Target, a bacterial cytidine deaminase: MGSIYLSWDEYFMGIALFTSLRSKDPSSKVGAVIVNHKNRIVGTGYNGFIAGVDESAFNWEREGDWLNTKYPYVVHAEANAVLNSTTINMENCRIYSTLFPCNECAKKIAQKEIKEIIYLSEKHRQQDFHQAAVKIFEVSGIKIRKLVMPPLSEIIKKFSDFLAV

Starting nanobody: QVQLVESGGGLVQAGGSLRLSCAASGSVSGTFMMGWYRQAPGKERELVAAIVHLLGTYYADSVKGRFTISRDNAKNTVYLQMNSLKPEDTAVYYCNFLILRGPPGDLVLEAYWGKGTPVTVSS

Predicted complex (target, then binder):
Amino acid sequence: MGSIYLSWDEYFMGIALFTSLRSKDPSSKVGAVIVNHKNRIVGTGYNGFIAGVDESAFNWEREGDWLNTKYPYVVHAEANAVLNSTTINMENCRIYSTLFPCNECAKKIAQKEIKEIIYLSEKHRQQDFHQAAVKIFEVSGIKIRKLVMPPLSEIIKKFSDFLAV
Amino acid sequence: QVQLVESGGGLVQAGGSLRLSCAASGSVSGTFMMGWYRQAPGKERELVAAIVHLLGTYYADSVKGRFTISRDNAKNTVYLQMNSLKPEDTAVYYCNFLILRGPPGDLVLEAYWGKGTPVTVSS
């Protein structure tokens, strides 16, 4: 609790949190970071529409006809972290995500042979896609670990001590 | 550039309530933390309440259960609802935003402060 520097878990989840702030989604900002066994980042991603297009063709609505919402067009943070990576081989890597991965992202994580998922929060524990993601991770031998961050008072104090006030 | 303007302070009797507002002008995209500090005469500035991106809300022990921080993203405004006020809550209240700027490889965390809104709680 009182360490003067961040643990690796705190560091990489912190980077995932900052990465999520790049997302333009007004309702759900998610970030993900893939790290190799030498504690080097090999990919980052946040949820967003596909790169290289006029994003005004899509909208962030959550309600209404499915084709007029964000859901069919948005790329999830975990998928983007895999796709944006500069390495082909992710065997024995671990992924930090601010939100527990859906089943579609779980498939990609498993196919890249990532061996551990560390997540900050979950919102959809009872949904079929969440249960499917858990099954994919379990049958693939992928470790699932919820990260408990330090109390907010400790996190804020670290920022306050370094920010000129 | 971001400018923060607090409002809603004033004089109130003990047991009363006040609602502070902090309106941000300019781009607040990338806000990591927003919060309220207070400073009584002769005392150090203390953090009262904060909203931290994806990590939740913080309250100082002295205000837990009495104060509530909230936000209106459409108006770029953060609020502090202060109930069951006590004379020891008398202070100047300051709004603070910590905003993450820059590209992924060159991130800068910038602090923005309001000018403060005085709150006096009479016995």

Every structure and binding outcome below came from computational prediction, and none was measured.

## Variant 1: positions 30 and 31

The binder with G30V and T31V was predicted to be a far weaker hit than the running best, here the starting design. Gly30 and Thr31 (numbered sequentially along the chain, not by an antibody scheme) sat in CDR1 and only grazed target Leu21. The variant could not be placed reliably on the target. Such light contacts did not explain the loss, although valine in place of glycine may have restricted the loop's shape. Neither mutation was kept.

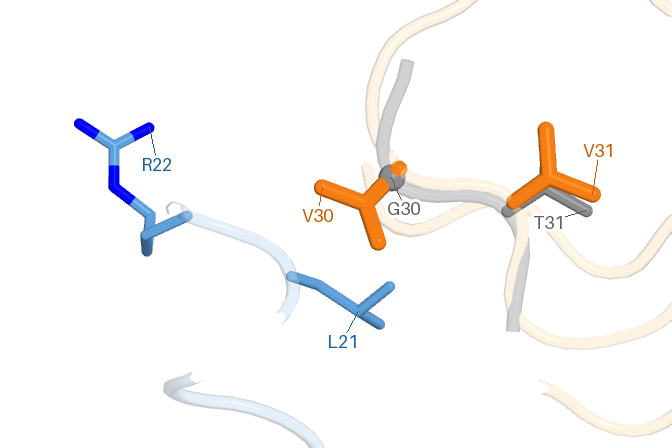
G30V and T31V overlaid on the earlier design's pose near target Leu21 and Arg22, with old side chains gray, new ones orange and target residues blue. Only one of the repeated predictions is pictured each time, with dashes for its possible hydrogen bonds; the text counts only contacts that most of the models share.

## Variant 2: positions 30 and 100

With G30Y and L100F, the binder's predicted affinity fell steeply. Leu100, in CDR3, had rested against Phe18 and Leu21 on a target helix, while Gly30 lay at the edge of that patch. No dependable pose emerged. Both mutations added an aromatic ring, so crowding near Leu21 was plausible, but neither could be singled out. The starting design stayed.

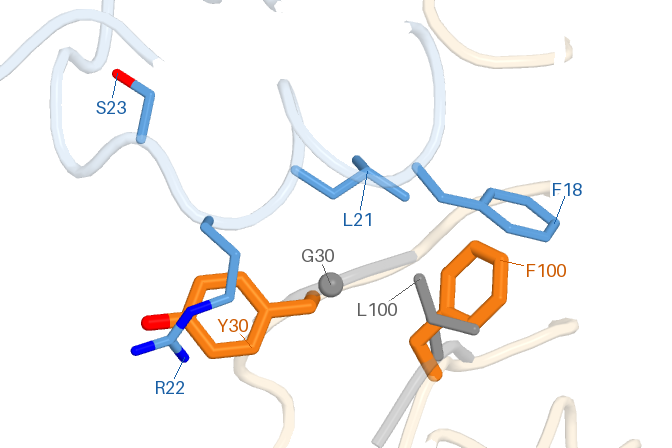
L100F and G30Y superimposed on the earlier pose, beside target Phe18, Leu21, Arg22 and Ser23.

## Variant 3: positions 56 and 100

G56T and L100S probably left the binder holding the target much less tightly, according to the prediction. Gly56, in CDR2, had just brushed target Leu152, and Leu100 had covered Phe18 and Leu21. The variant's position on the target was uncertain. A small, polar serine would be a poor cover for those hydrophobic residues, and threonine may also have strained CDR2. Both were dropped.

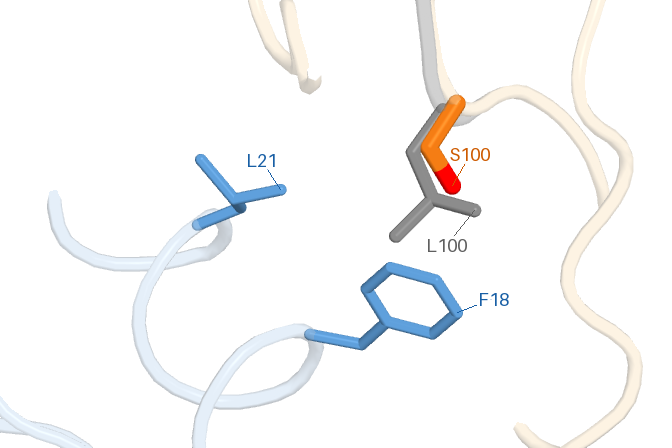
L100S shown on the earlier design's pose, with target Phe18 and Leu21.

## Variant 4: positions 55 and 100

Given L55K and L100I, the model expected greatly diminished binding. Leu55, in CDR2, had nestled among target Leu17, Leu120 and Leu152, where a charged lysine would likely be costly to bury. Isoleucine preserved the hydrophobic character that Leu100 had presented to Phe18 and Leu21, making it the milder change chemically. With no trustworthy pose and both mutations made together, their effects could not be separated. Neither was retained.

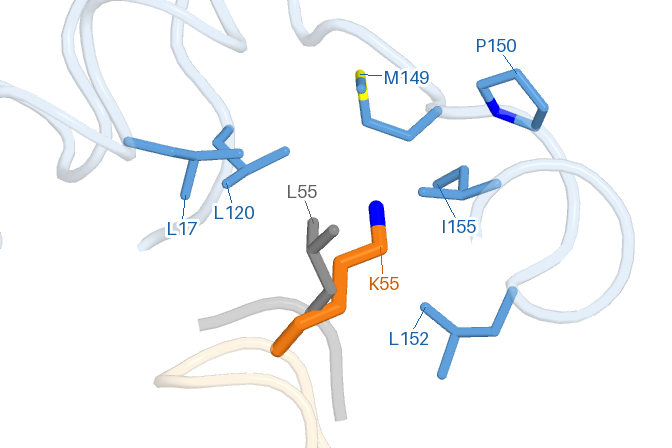
L55K laid onto the earlier pose, among target Leu17, Leu120, Met149, Pro150, Leu152 and Ile155.

## Variant 5: positions 30 and 32

Within the binder, G30S and F32D sharply decreased predicted affinity. Phe32, in CDR1, had bridged two helical stretches of the target, touching Phe18 and Leu21 on one and Phe159 on the other. The variant found no convincing placement. Aspartate removed the ring and offered a negative charge to a nonpolar surface, a likely penalty, though the loss of Gly30 beside Leu21 could also have contributed. The starting design remained the running best.

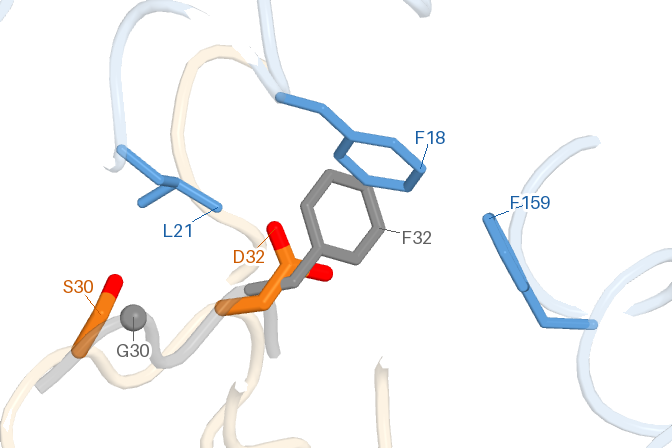
F32D and G30S overlaid on the earlier pose, near target Phe18, Leu21 and Phe159.

## Variant 6: positions 107 and 111

The binder with L107F and A111P was a stronger predicted hit than the running best. Neither Leu107 nor Ala111, both in CDR3, had made consistent contact with the target. Now Phe107 lay against target Phe18, and Pro111 met Leu163. The pair seemed to extend the hydrophobic interface, and proline may also have stiffened the loop, but the gain could not be divided between them. Both were carried forward.

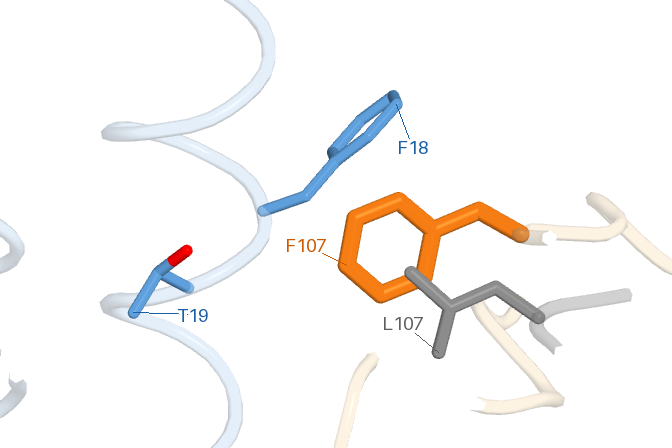
Close-up of L107F with target Phe18 and Thr19.

## Variant 7: positions 58 and 100

Once Y58F and L100V were introduced, predicted affinity rose. In CDR2, Phe58 kept the tyrosine's contacts with target Leu152, Ser153 and Ile156, while Val100 still reached Phe18 and Leu21. Elsewhere, binder Leu98 picked up target Phe159. Shedding a hydroxyl and shortening an aliphatic side chain may have let the surfaces settle closer, although the unchanged partners at both sites left the cause unclear. This variant became the running best.

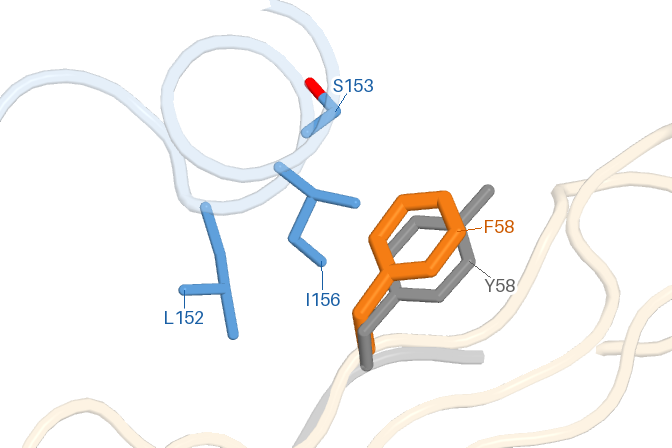
Close-up of Y58F against target Leu152, Ser153 and Ile156.

## Variant 8: positions 32 and 33

F32M and M33F were predicted to leave the binder gripping the target far less tightly. Met32 retained target Phe18 and Leu21 and added Leu17, but lost the link to Phe159 that Phe32 had made. Next to it in CDR1, Phe33 touched Ile156 just as Met33 had. Hydrophobicity alone was apparently not enough: position 32 may have needed its ring to span the helices, or position 33 may have lacked room for one. Both mutations were discarded.

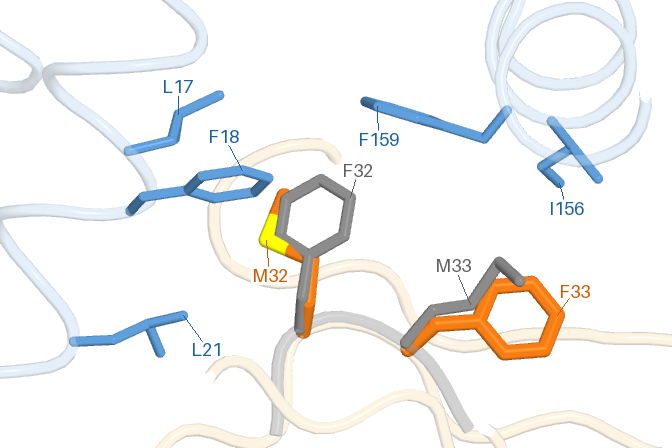
F32M and M33F with target Leu17, Phe18, Leu21, Ile156 and Phe159.

## Variant 9: positions 98 and 107

For L98F and F107G, the model expected much weaker binding. In the running best, Phe107 lay across target Ile15, Phe18 and Thr19, and glycine held none of these contacts. Phe98, also in CDR3, kept the leucine's contact with Leu163 but exchanged Phe159 for Val165. Binder Leu109 lost Phe18 as well. Together these changes suggested that CDR3 had loosened its hold on the target's aromatic residues. The running best was unchanged.

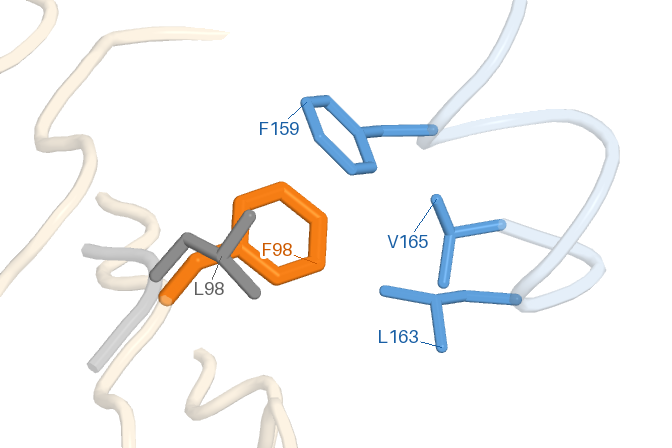
Close-up of L98F beside target Phe159, Leu163 and Val165.

## Variant 10: positions 55 and 57

The L55F and T57V changes greatly lowered the binder's computed affinity. Leu55 had by now been touching target Leu17, Leu120, Leu152 and Ile155. Phe55 reached Met149 in place of Leu120 and kept the rest, while binder Phe32 lost Leu21. Val57, like the CDR2 threonine it replaced, only skimmed Leu152. The flat ring may have fitted the pocket less well than leucine, though these modest shifts did not fully account for so large a drop. Neither mutation was adopted.

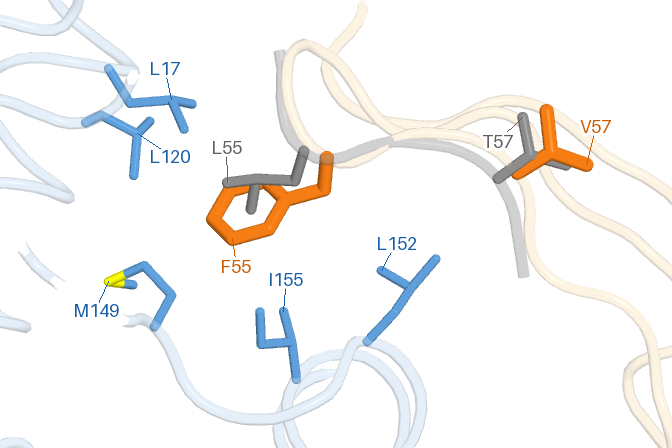
L55F and T57V near target Leu17, Leu120, Met149, Leu152 and Ile155.

## Variant 11: positions 55 and 107

The binder with L55R and F107I came out as a much weaker predicted hit than the running best. No reliable pose was obtained. Arginine, like lysine earlier, put a charge where Leu55 had sat among the target's leucines and Ile155. Isoleucine removed the ring that had covered Ile15, Phe18 and Thr19. Either could have undermined the interface, and both were set aside.

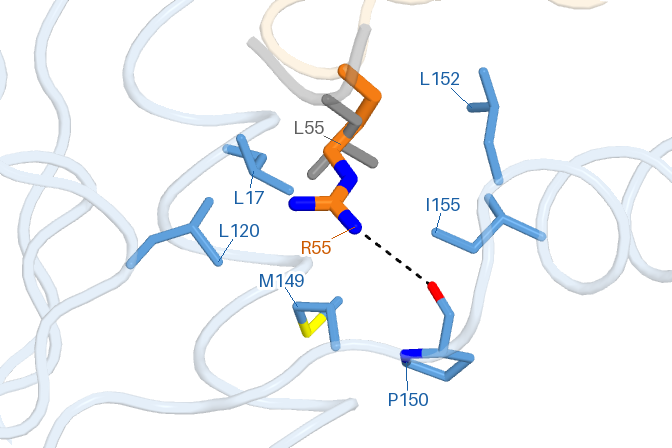
Close-up of L55R with target Leu17, Leu120, Met149, Pro150, Leu152 and Ile155.

## Variant 12: positions 52 and 58

When the binder carried V52N and F58M, its predicted affinity dropped a long way. Val52 and Phe58, both in CDR2, had shared target Leu152 and Ile156, with Phe58 also touching Ser153. The model could not settle on a placement. Asparagine brought a polar amide to this greasy helix face and methionine replaced a rigid ring with a flexible chain, so the pair probably weakened the same patch. Neither was kept.

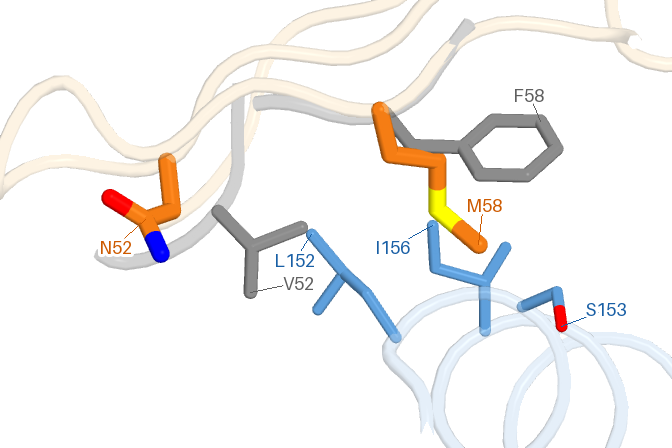
F58M and V52N superimposed on the earlier pose, by target Leu152, Ser153 and Ile156.

## Variant 13: positions 58 and 107

F58Y and F107L probably left the binder less tightly bound, as modelled. Both restored starting residues. Tyr58 had the same target partners as Phe58, whereas Leu107 kept Phe18 but no longer reached Ile15 or Thr19. Binder Leu98 also lost Phe159. The result supported the two phenylalanines as a pair, without showing how much each mattered, and both stayed in the running best.

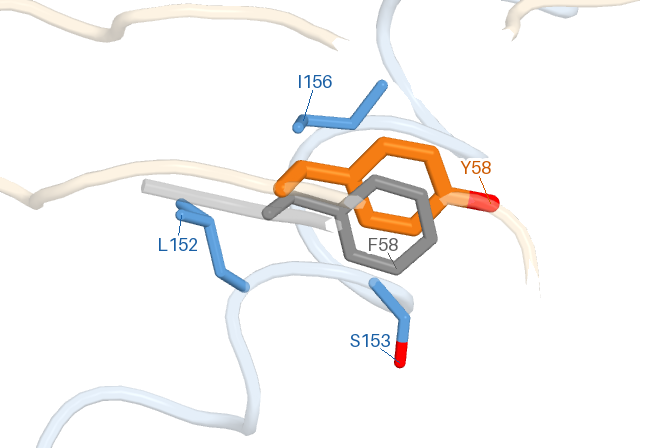
Close-up of F58Y against target Leu152, Ser153 and Ile156.

## Variant 14: positions 30 and 56

Given G30M and G56W, binding was expected to be severely diminished. The glycines had made only glancing contact, Gly30 with target Leu21 and Gly56 with Leu152, and the variant had no credible pose. Every replacement of either glycine so far had accompanied a large loss, though always alongside another mutation. They may have permitted backbone turns or close approaches that side chains obstructed. Both glycines remained.

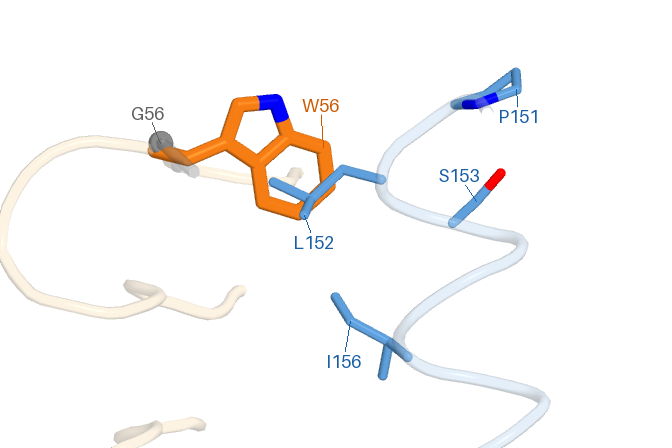
G56W laid onto the earlier pose, near target Pro151, Leu152, Ser153 and Ile156.

## Variant 15: positions 33 and 34

Within CDR1, M33L and M34T increased the binder's predicted affinity. Leu33 kept the methionine's contact with target Ile156, and position 34 made no lasting target contact before or after. The differences appeared elsewhere: binder Leu109 gained Phe162, and framework Trp113 formed a hydrogen bond to the backbone of target Leu163, while Phe32 gave up Leu21. The mutations may have acted indirectly, by adjusting how the binder's loops were seated. Both were carried forward.

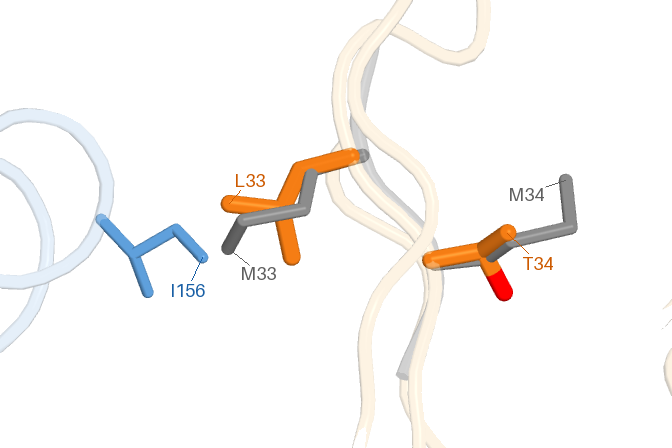
Close-up of M33L and M34T with target Ile156.

## Variant 16: positions 52 and 107

The binder with V52Y and F107V was computed to be a far weaker hit than the running best. Val52 had fitted against target Leu152 and Ile156, and Phe107 against Ile15 and Phe18. The variant's placement was unresolved. Tyrosine may have been too bulky for the first site and valine too short for the second. Neither mutation was retained.

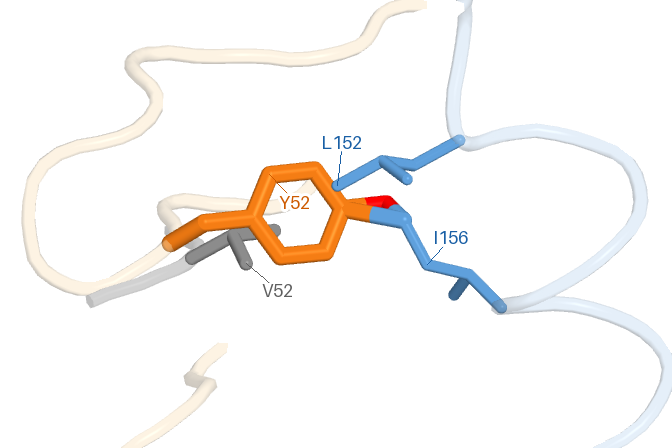
Close-up of V52Y beside target Leu152 and Ile156.

## The final design and what the predictions favored

Variant 15 was the best overall, carrying M33L, M34T, Y58F, L100V, L107F and A111P. It was predicted to bind far better than the starting design, with a confidently modelled interface.

Final nanobody: QVQLVESGGGLVQAGGSLRLSCAASGSVSGTFLTGWYRQAPGKERELVAAIVHLLGTFYADSVKGRFTISRDNAKNTVYLQMNSLKPEDTAVYYCNFLIVRGPPGDFVLEPYWGKGTPVTVSS

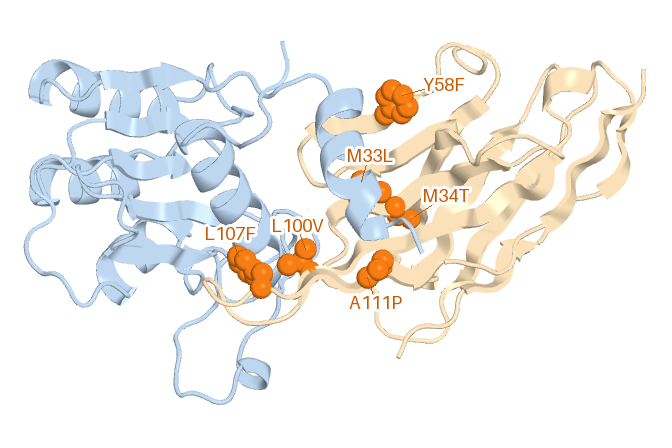
The whole final complex, with the target pale blue, the binder pale orange and side chains that differ from the start as orange spheres.

The predictions favored a largely hydrophobic binder surface fitted to two helical stretches of the target, Ile15 to Leu21 and Leu152 to Leu163. Aromatic rings suited binder position 32, between target Phe18 and Phe159, position 107, over Ile15 and Phe18, and position 58, along Leu152, Ser153 and Ile156.

Aliphatic side chains were favored around those rings. Binder Leu33, Val52 and framework Leu47 gathered on target Ile156, Leu54 met Leu17 and Thr98, and Leu55 filled the pocket lined by Leu17, Leu120, Leu152 and Ile155. In CDR3, Val100 covered Phe18 and Leu21, while Leu98, Leu109 and Pro111 between them engaged Phe159, Phe162 and Leu163. Hydrogen bonds ran from binder His53 to target Ser20 and from Trp113 to the Leu163 backbone, though neither binder residue was varied.

Because mutations always came in pairs, preferences at single positions remained inferences. The predictions argued against charged or polar side chains at binder positions 32, 52, 55 and 100, against aromatic rings at 33, 52, 55, 98 and 100, and against removing the rings at 32, 58 and 107. They favored leaving Gly30 and Gly56 alone, and matching each hydrophobic side chain to the size and shape of its site.